# Designing a minibinder for a Gilvimarinus DUF2835 protein

A surface that mixes greasy side chains, charges and polar backbone poses a chemical problem: a binder must cover the nonpolar parts while replacing the hydrogen bonds that the polar parts make with water. Here that surface belongs to a DUF2835 domain-containing protein from Gilvimarinus, and the binder has 92 residues. All structures and binding outcomes below are computed, not measured.

Target sequence: MVVSLSISPEQLQRWYAGNVRDVLAYARDGRKVRFPVSVLRPHVTHRGVQGHYAIVFDASNRFQKLVKIG

Starting binder: GLSREYRDEYFRAVEDALDQSDLLDSRRARNVRRAFRRLVESEAFLSLSPEEAADRPFEIFYRLSDERQELGLLFVRDEDGNVISLLLVRAQ

Each step mutates the parent sequence, meaning the best design so far. The starting binder has no reliably modelled position on the target.

## Step 1

Is the binder predicted to bind better with E to D at position 67, V to T at 76 and R to M at 90? No, worse. The mutations shorten a loop acid, add a hydroxyl to the first strand and remove a charge from the second. Neither design docks convincingly, so contacts cannot explain the result.

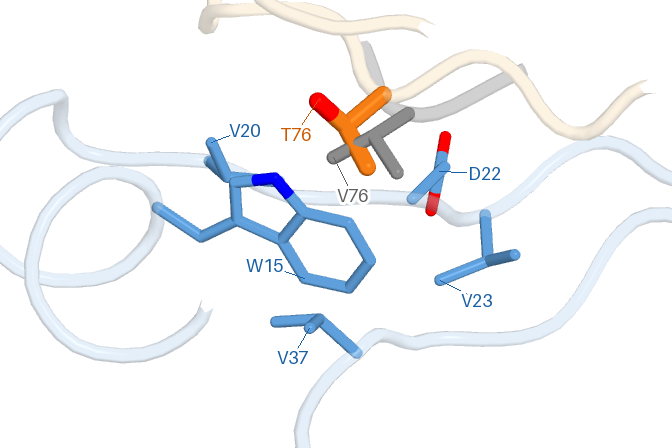
V to T at position 76 near target W15, V20 and V23, with the old side chain gray, the new one orange and target residues blue. Each close-up shows one of several predicted models, with close polar atoms joined by dashes; the description keeps to bonds found in a majority of the models.

## Step 2

If we swap in V to E at position 89, does the modelled hold on the target change? Yes, it weakens. Glutamate puts a charge on the second strand and generally favors strands less than valine, but with the pose unresolved, that explanation is tentative.

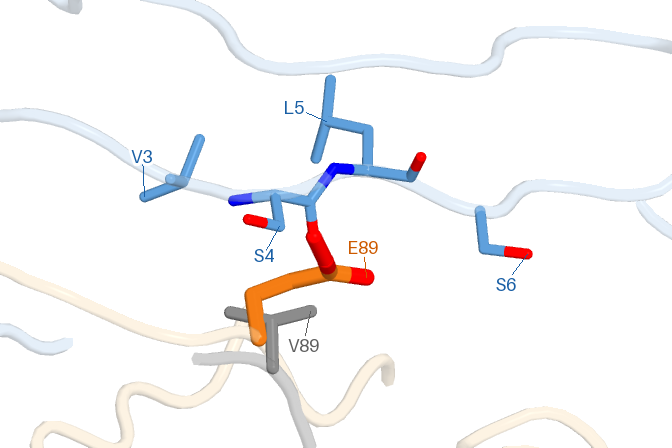
V to E at position 89, with target V3, S4, L5 and S6.

## Step 3

What happens to predicted affinity with Q to E at position 69? It holds about steady. This loop residue gains a charge at nearly constant size, and the docking stays uncertain. The parent sequence is kept.

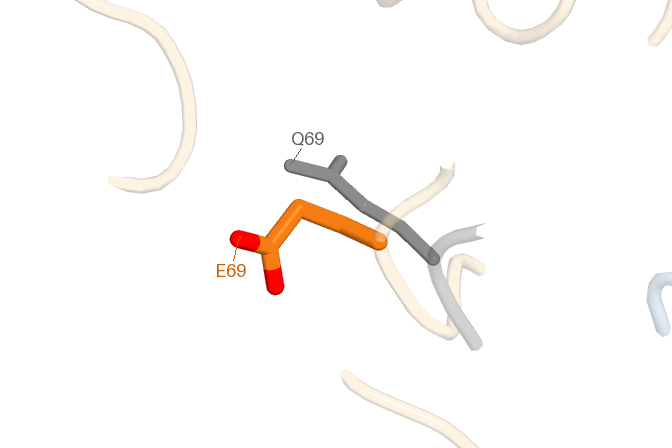
Q to E at position 69, with no target residue near enough to draw.

## Step 4

Do Q to Y at position 20, R to N at 77 and D to M at 78 reduce predicted binding? Yes, they do. The first helix gains an aromatic ring, while the first strand and adjoining loop each lose a charge. No dependable interface shows which change matters.

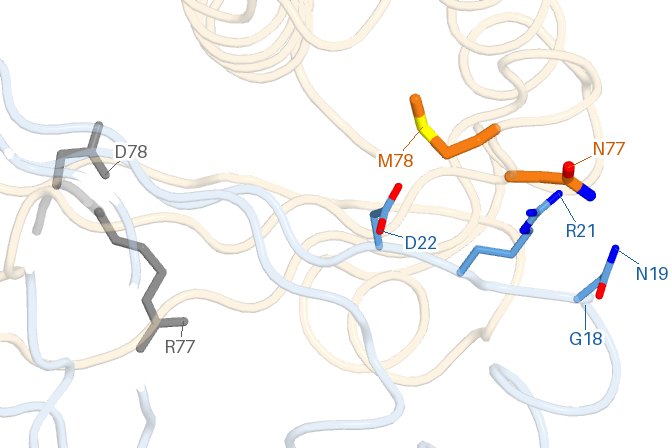
R to N at position 77 and D to M at 78, with target G18, N19, R21 and D22 and the old binder overlaid on the new pose.

## Step 5

Is binding expected to improve with Y to D at position 62 and I to G at 84? No, it worsens. The third helix and second strand each lose a bulky side chain. That may unsettle the fold, though no trustworthy contacts are available.

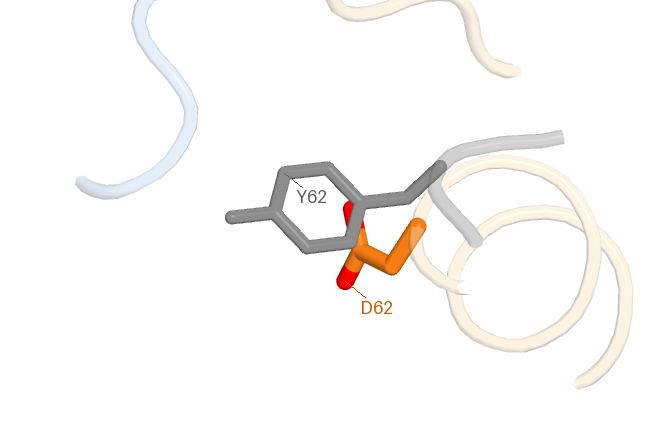
Y to D at position 62, with the old binder overlaid on the new pose and no target residue within drawing range.

## Step 6

With E to I at position 67 and L to K at 73, does the modelled grip change? Yes, it loosens. A loop loses a charge and the first strand gains one. The placement remains too uncertain to say why.

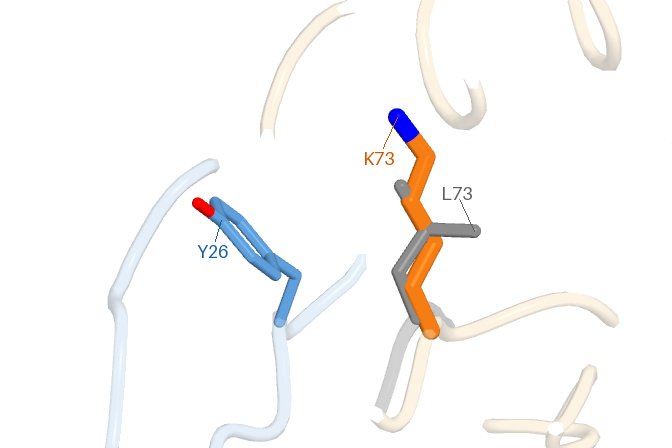
L to K at position 73, beside target Y26.

## Step 7

What happens to computed affinity with Y to F at position 62, L to N at 73 and R to G at 77? It falls. Besides removing a helix hydroxyl, this puts two poor strand formers into the first strand, a possible cost that the unsettled pose cannot confirm.

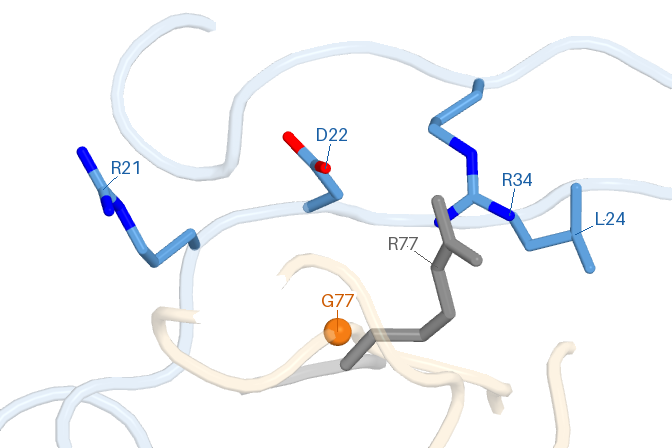
R to G at position 77, with target R21, D22, L24 and R34.

## Step 8

Does R to Q at position 77 reduce predicted binding? Yes, it does. Trading this strand's arginine for a neutral polar side chain leaves the binder without a credible pose, so removing the charge is apparently not enough.

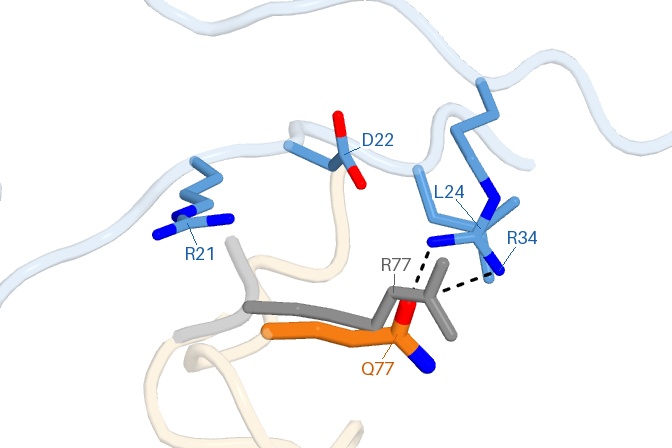
R to Q at position 77, with target R21, D22, L24 and R34.

## Step 9

Does the model favor binding with L to A at position 73 and Q to A at 92? No, it comes out worse. Both strands lose side-chain bulk, and again there are no reliable contacts to interpret. The starting binder remains the parent sequence.

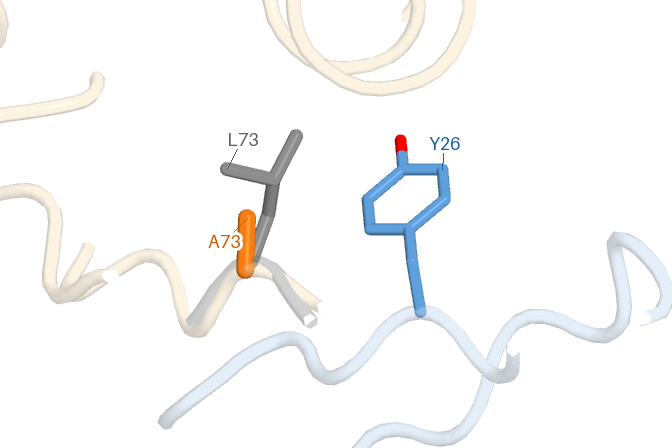
L to A at position 73, beside target Y26.

## Step 10

If we swap in V to M at position 76 and R to L at 77, does the predicted hold change? Yes, it becomes far stronger, and both mutations are carried forward. A well-defined pose appears. Binder M76 nestles against target W15, V20 and V23, while binder L77 rests on target L24 and pairs its backbone with target R21 and D22.

Flexible methionine plausibly fills the greasy patch better than short valine or threonine. Leucine may cover target L24 as arginine, asparagine, glycine and glutamine could not. Because the mutations arrive together, neither earns the credit alone.

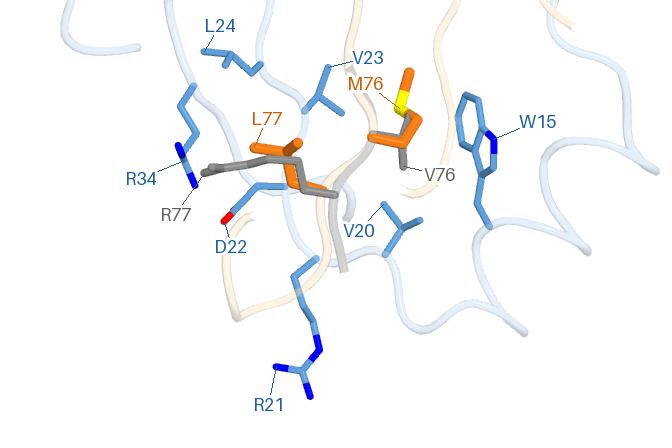
V to M at position 76 and R to L at 77, with target W15, V20, R21, D22, V23 and L24.

## Step 11

What happens to predicted affinity with S to D at position 65 and D to L at 78? It falls sharply, and the defined pose is lost. In the parent sequence, binder S65 only grazes target R28, and binder D78 brushes target N19, V20 and R21. Such light contacts hardly explain the loss; these residues may instead shape the loops flanking the first strand.

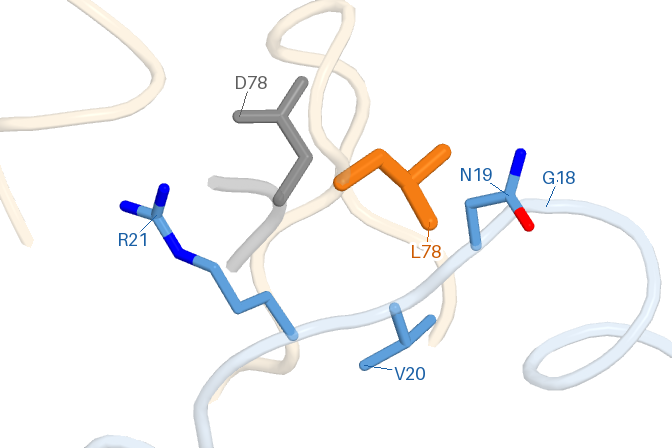
D to L at position 78, with target G18, N19, V20 and R21.

## Step 12

Does L to F at position 87 reduce predicted binding? Yes, it does. The binder's second-strand leucine lies against target I7 and W15. Phenylalanine keeps both contacts and also reaches target Q11, so touching more is no guarantee of fitting better. The rigid ring may crowd a space suited to leucine.

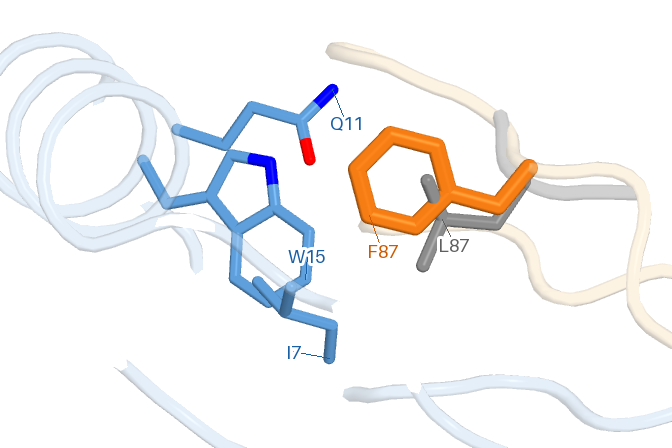
L to F at position 87, with target I7, Q11 and W15.

## Step 13

Is binding predicted to improve with L to T at position 74 and V to R at 89? No, it is far worse, and the docking becomes unreliable. Binder L74 had covered target V23 and A25, and binder V89 had met target V3. Polar replacements probably suit these nonpolar partners poorly, although their separate costs are unknown.

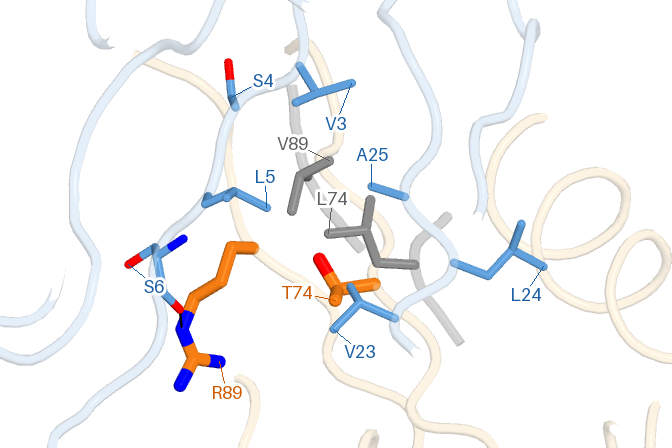
L to T at position 74 and V to R at 89, with target V3, V23 and A25.

## Step 14

With L to V at position 77 and A to S at 91, does the modelled hold change? Yes, it weakens greatly, leaving no dependable pose. Binder L77 had joined backbone pairing to contact with target L24, whereas binder A91 only skimmed target M1, V2 and V3. Valine may lack leucine's reach, but the serine could also be responsible.

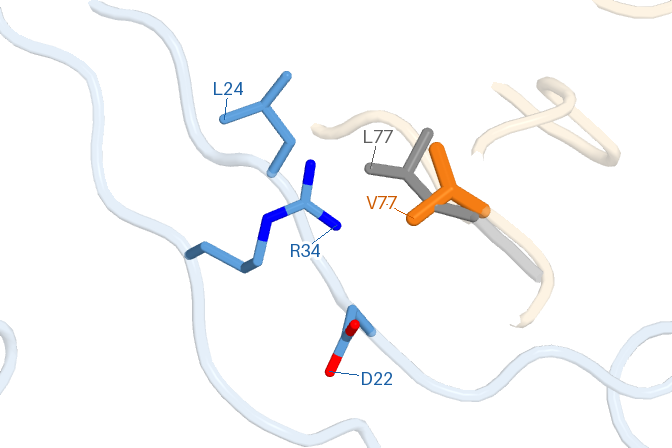
L to V at position 77, with target D22, L24 and R34.

## Step 15

What happens to predicted affinity with A to L at position 54? It rises greatly, and the variant becomes the parent sequence. The alanine, in the binder's third helix, scarcely reached target Y26. Leucine presses against target L24, and its backbone hydrogen bonds to target Y26.

Binder F58 also gains contact with target D29, while binder L77 leaves target L24 and binder Y62 loses a hydrogen bond to the backbone of target R28. The longer side chain seems to seat the helix better, outweighing those losses.

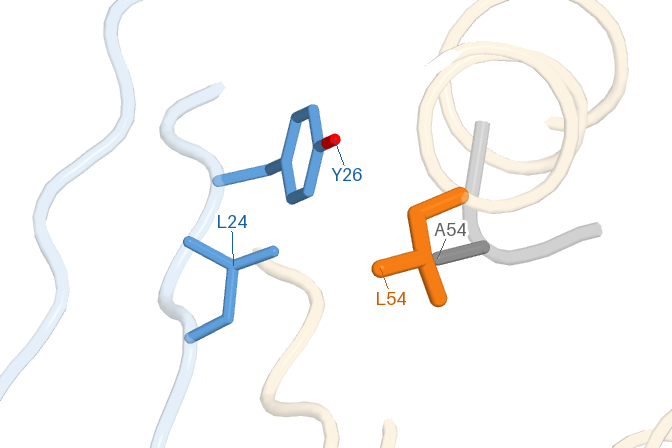
A to L at position 54, with target L24 and Y26.

## Step 16

Do Y to K at position 62, L to F at 71 and L to I at 73 reduce predicted binding? No, they increase it, and all three are kept. In the binder, K62 gives up tyrosine's contact with target R28, F71 still only grazes target A27 and R28, and I73 preserves backbone pairing with target Y26.

The gains lie elsewhere: binder E70 forms a salt bridge with target R28, and binder F75 meets target L24, though binder F58 leaves target D29. Removing the tyrosine may free that arginine, and isoleucine may steady the strand, but no mutation is tested alone.

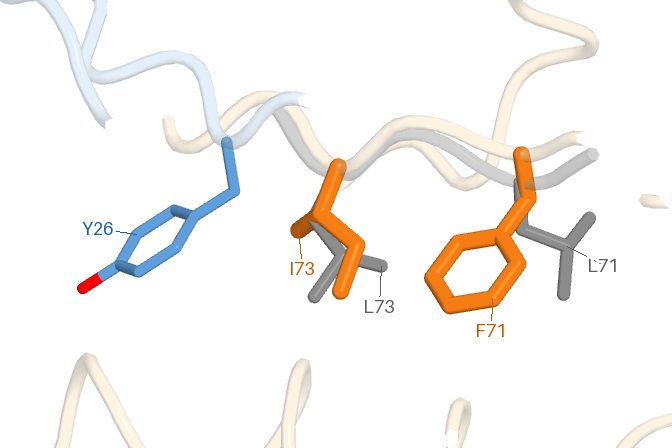
L to F at position 71 and L to I at 73, with target Y26.

## Step 17

Is binding expected to improve with L to P at position 54, M to P at 76 and I to A at 84? No, it is far worse. Binder P54 touches target L24 and Y26 but loses the backbone hydrogen bond. Binder P76 retains target W15 and V20 but misses V23, and binder A84 nearly lets go of target V20.

Binder S85 also loses its hold on target W15, although binder L77 gains contact with target D22. Proline lacks a backbone NH and disrupts helices and strands, which likely compounds the thinner packing.

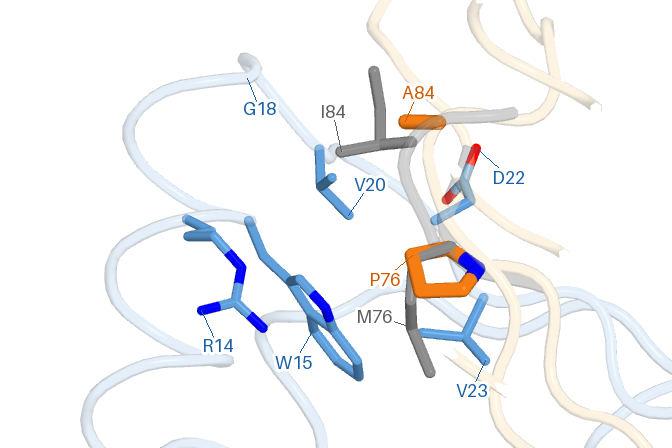
M to P at position 76 and I to A at 84, with target W15, V20 and V23.

## Step 18

If we swap in L to I at position 54, E to L at 70 and F to Y at 75, does the predicted hold change? Yes, it weakens. Binder Y75 keeps phenylalanine's contacts with target L24 and Y26, and binder I54 touches both but loses the hydrogen bond to Y26. Binder L70 cannot keep the salt bridge to target R28.

Binder K62 now contacts and hydrogen bonds to target R28, and binder F58 shifts from target G30 to A27. Binder D55 and S85 lose hydrogen bonds to target Y26 and W15, respectively. The lost polar interactions plausibly outweigh the gains, though the three mutations cannot be separated.

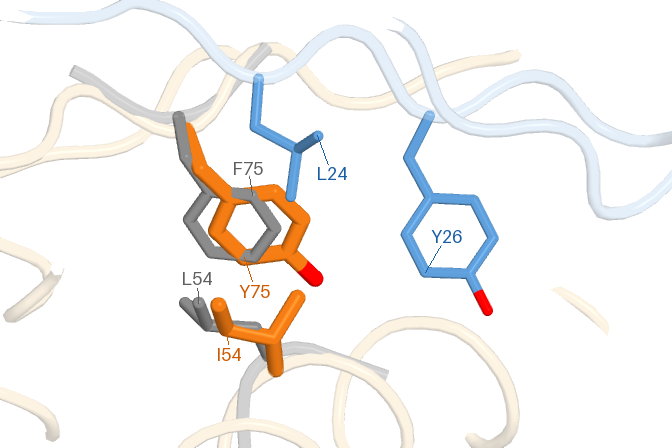
L to I at position 54 and F to Y at 75, with target L24 and Y26.

## What this target wants

The best design comes from step 16 and is predicted to bind far better than the start, with a confidently modelled interface.

Final binder: GLSREYRDEYFRAVEDALDQSDLLDSRRARNVRRAFRRLVESEAFLSLSPEEALDRPFEIFKRLSDERQEFGILFMLDEDGNVISLLLVRAQ

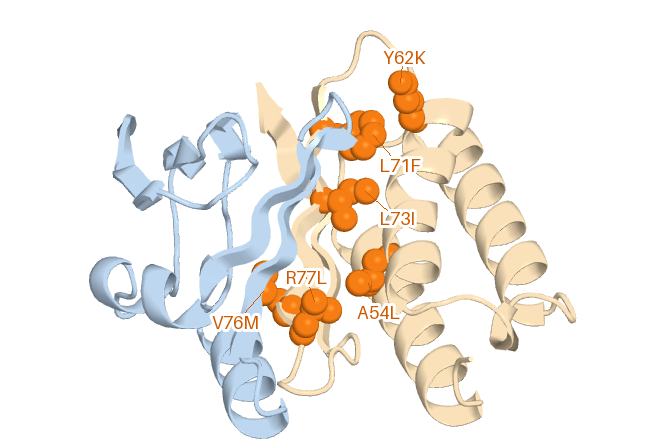
The final complex, with the target pale blue, the binder pale orange and side chains that differ from the start as orange spheres.

The predictions favor two binder strands that pair with the target's backbone. Binder I73, F75 and L77 bond to target Y26, L24, D22 and R21, while binder R90 and Q92 bond to target S4 and V2.

They also favor nonpolar side chains of fitting size along those strands: binder L74 and M76 around target V23, I84 on target V20, L87 against target I7 and W15, and V89 on target V3. From the third helix, binder L54 covers target L24 and F58 lies on target Y26. Polar contacts complete the model, with binder E70 and D55 bridging to target R28 and K32, and binder Q20 and S85 hydrogen bonding to target Q11 and W15.

The clearest things to avoid are phenylalanine at binder position 87 and a charge at 89. Combined mutations also caution against proline at 54 or 76, smaller or polar residues at 74, 77 and 84, losing the acid at 70, and altering the loops at 65 and 78.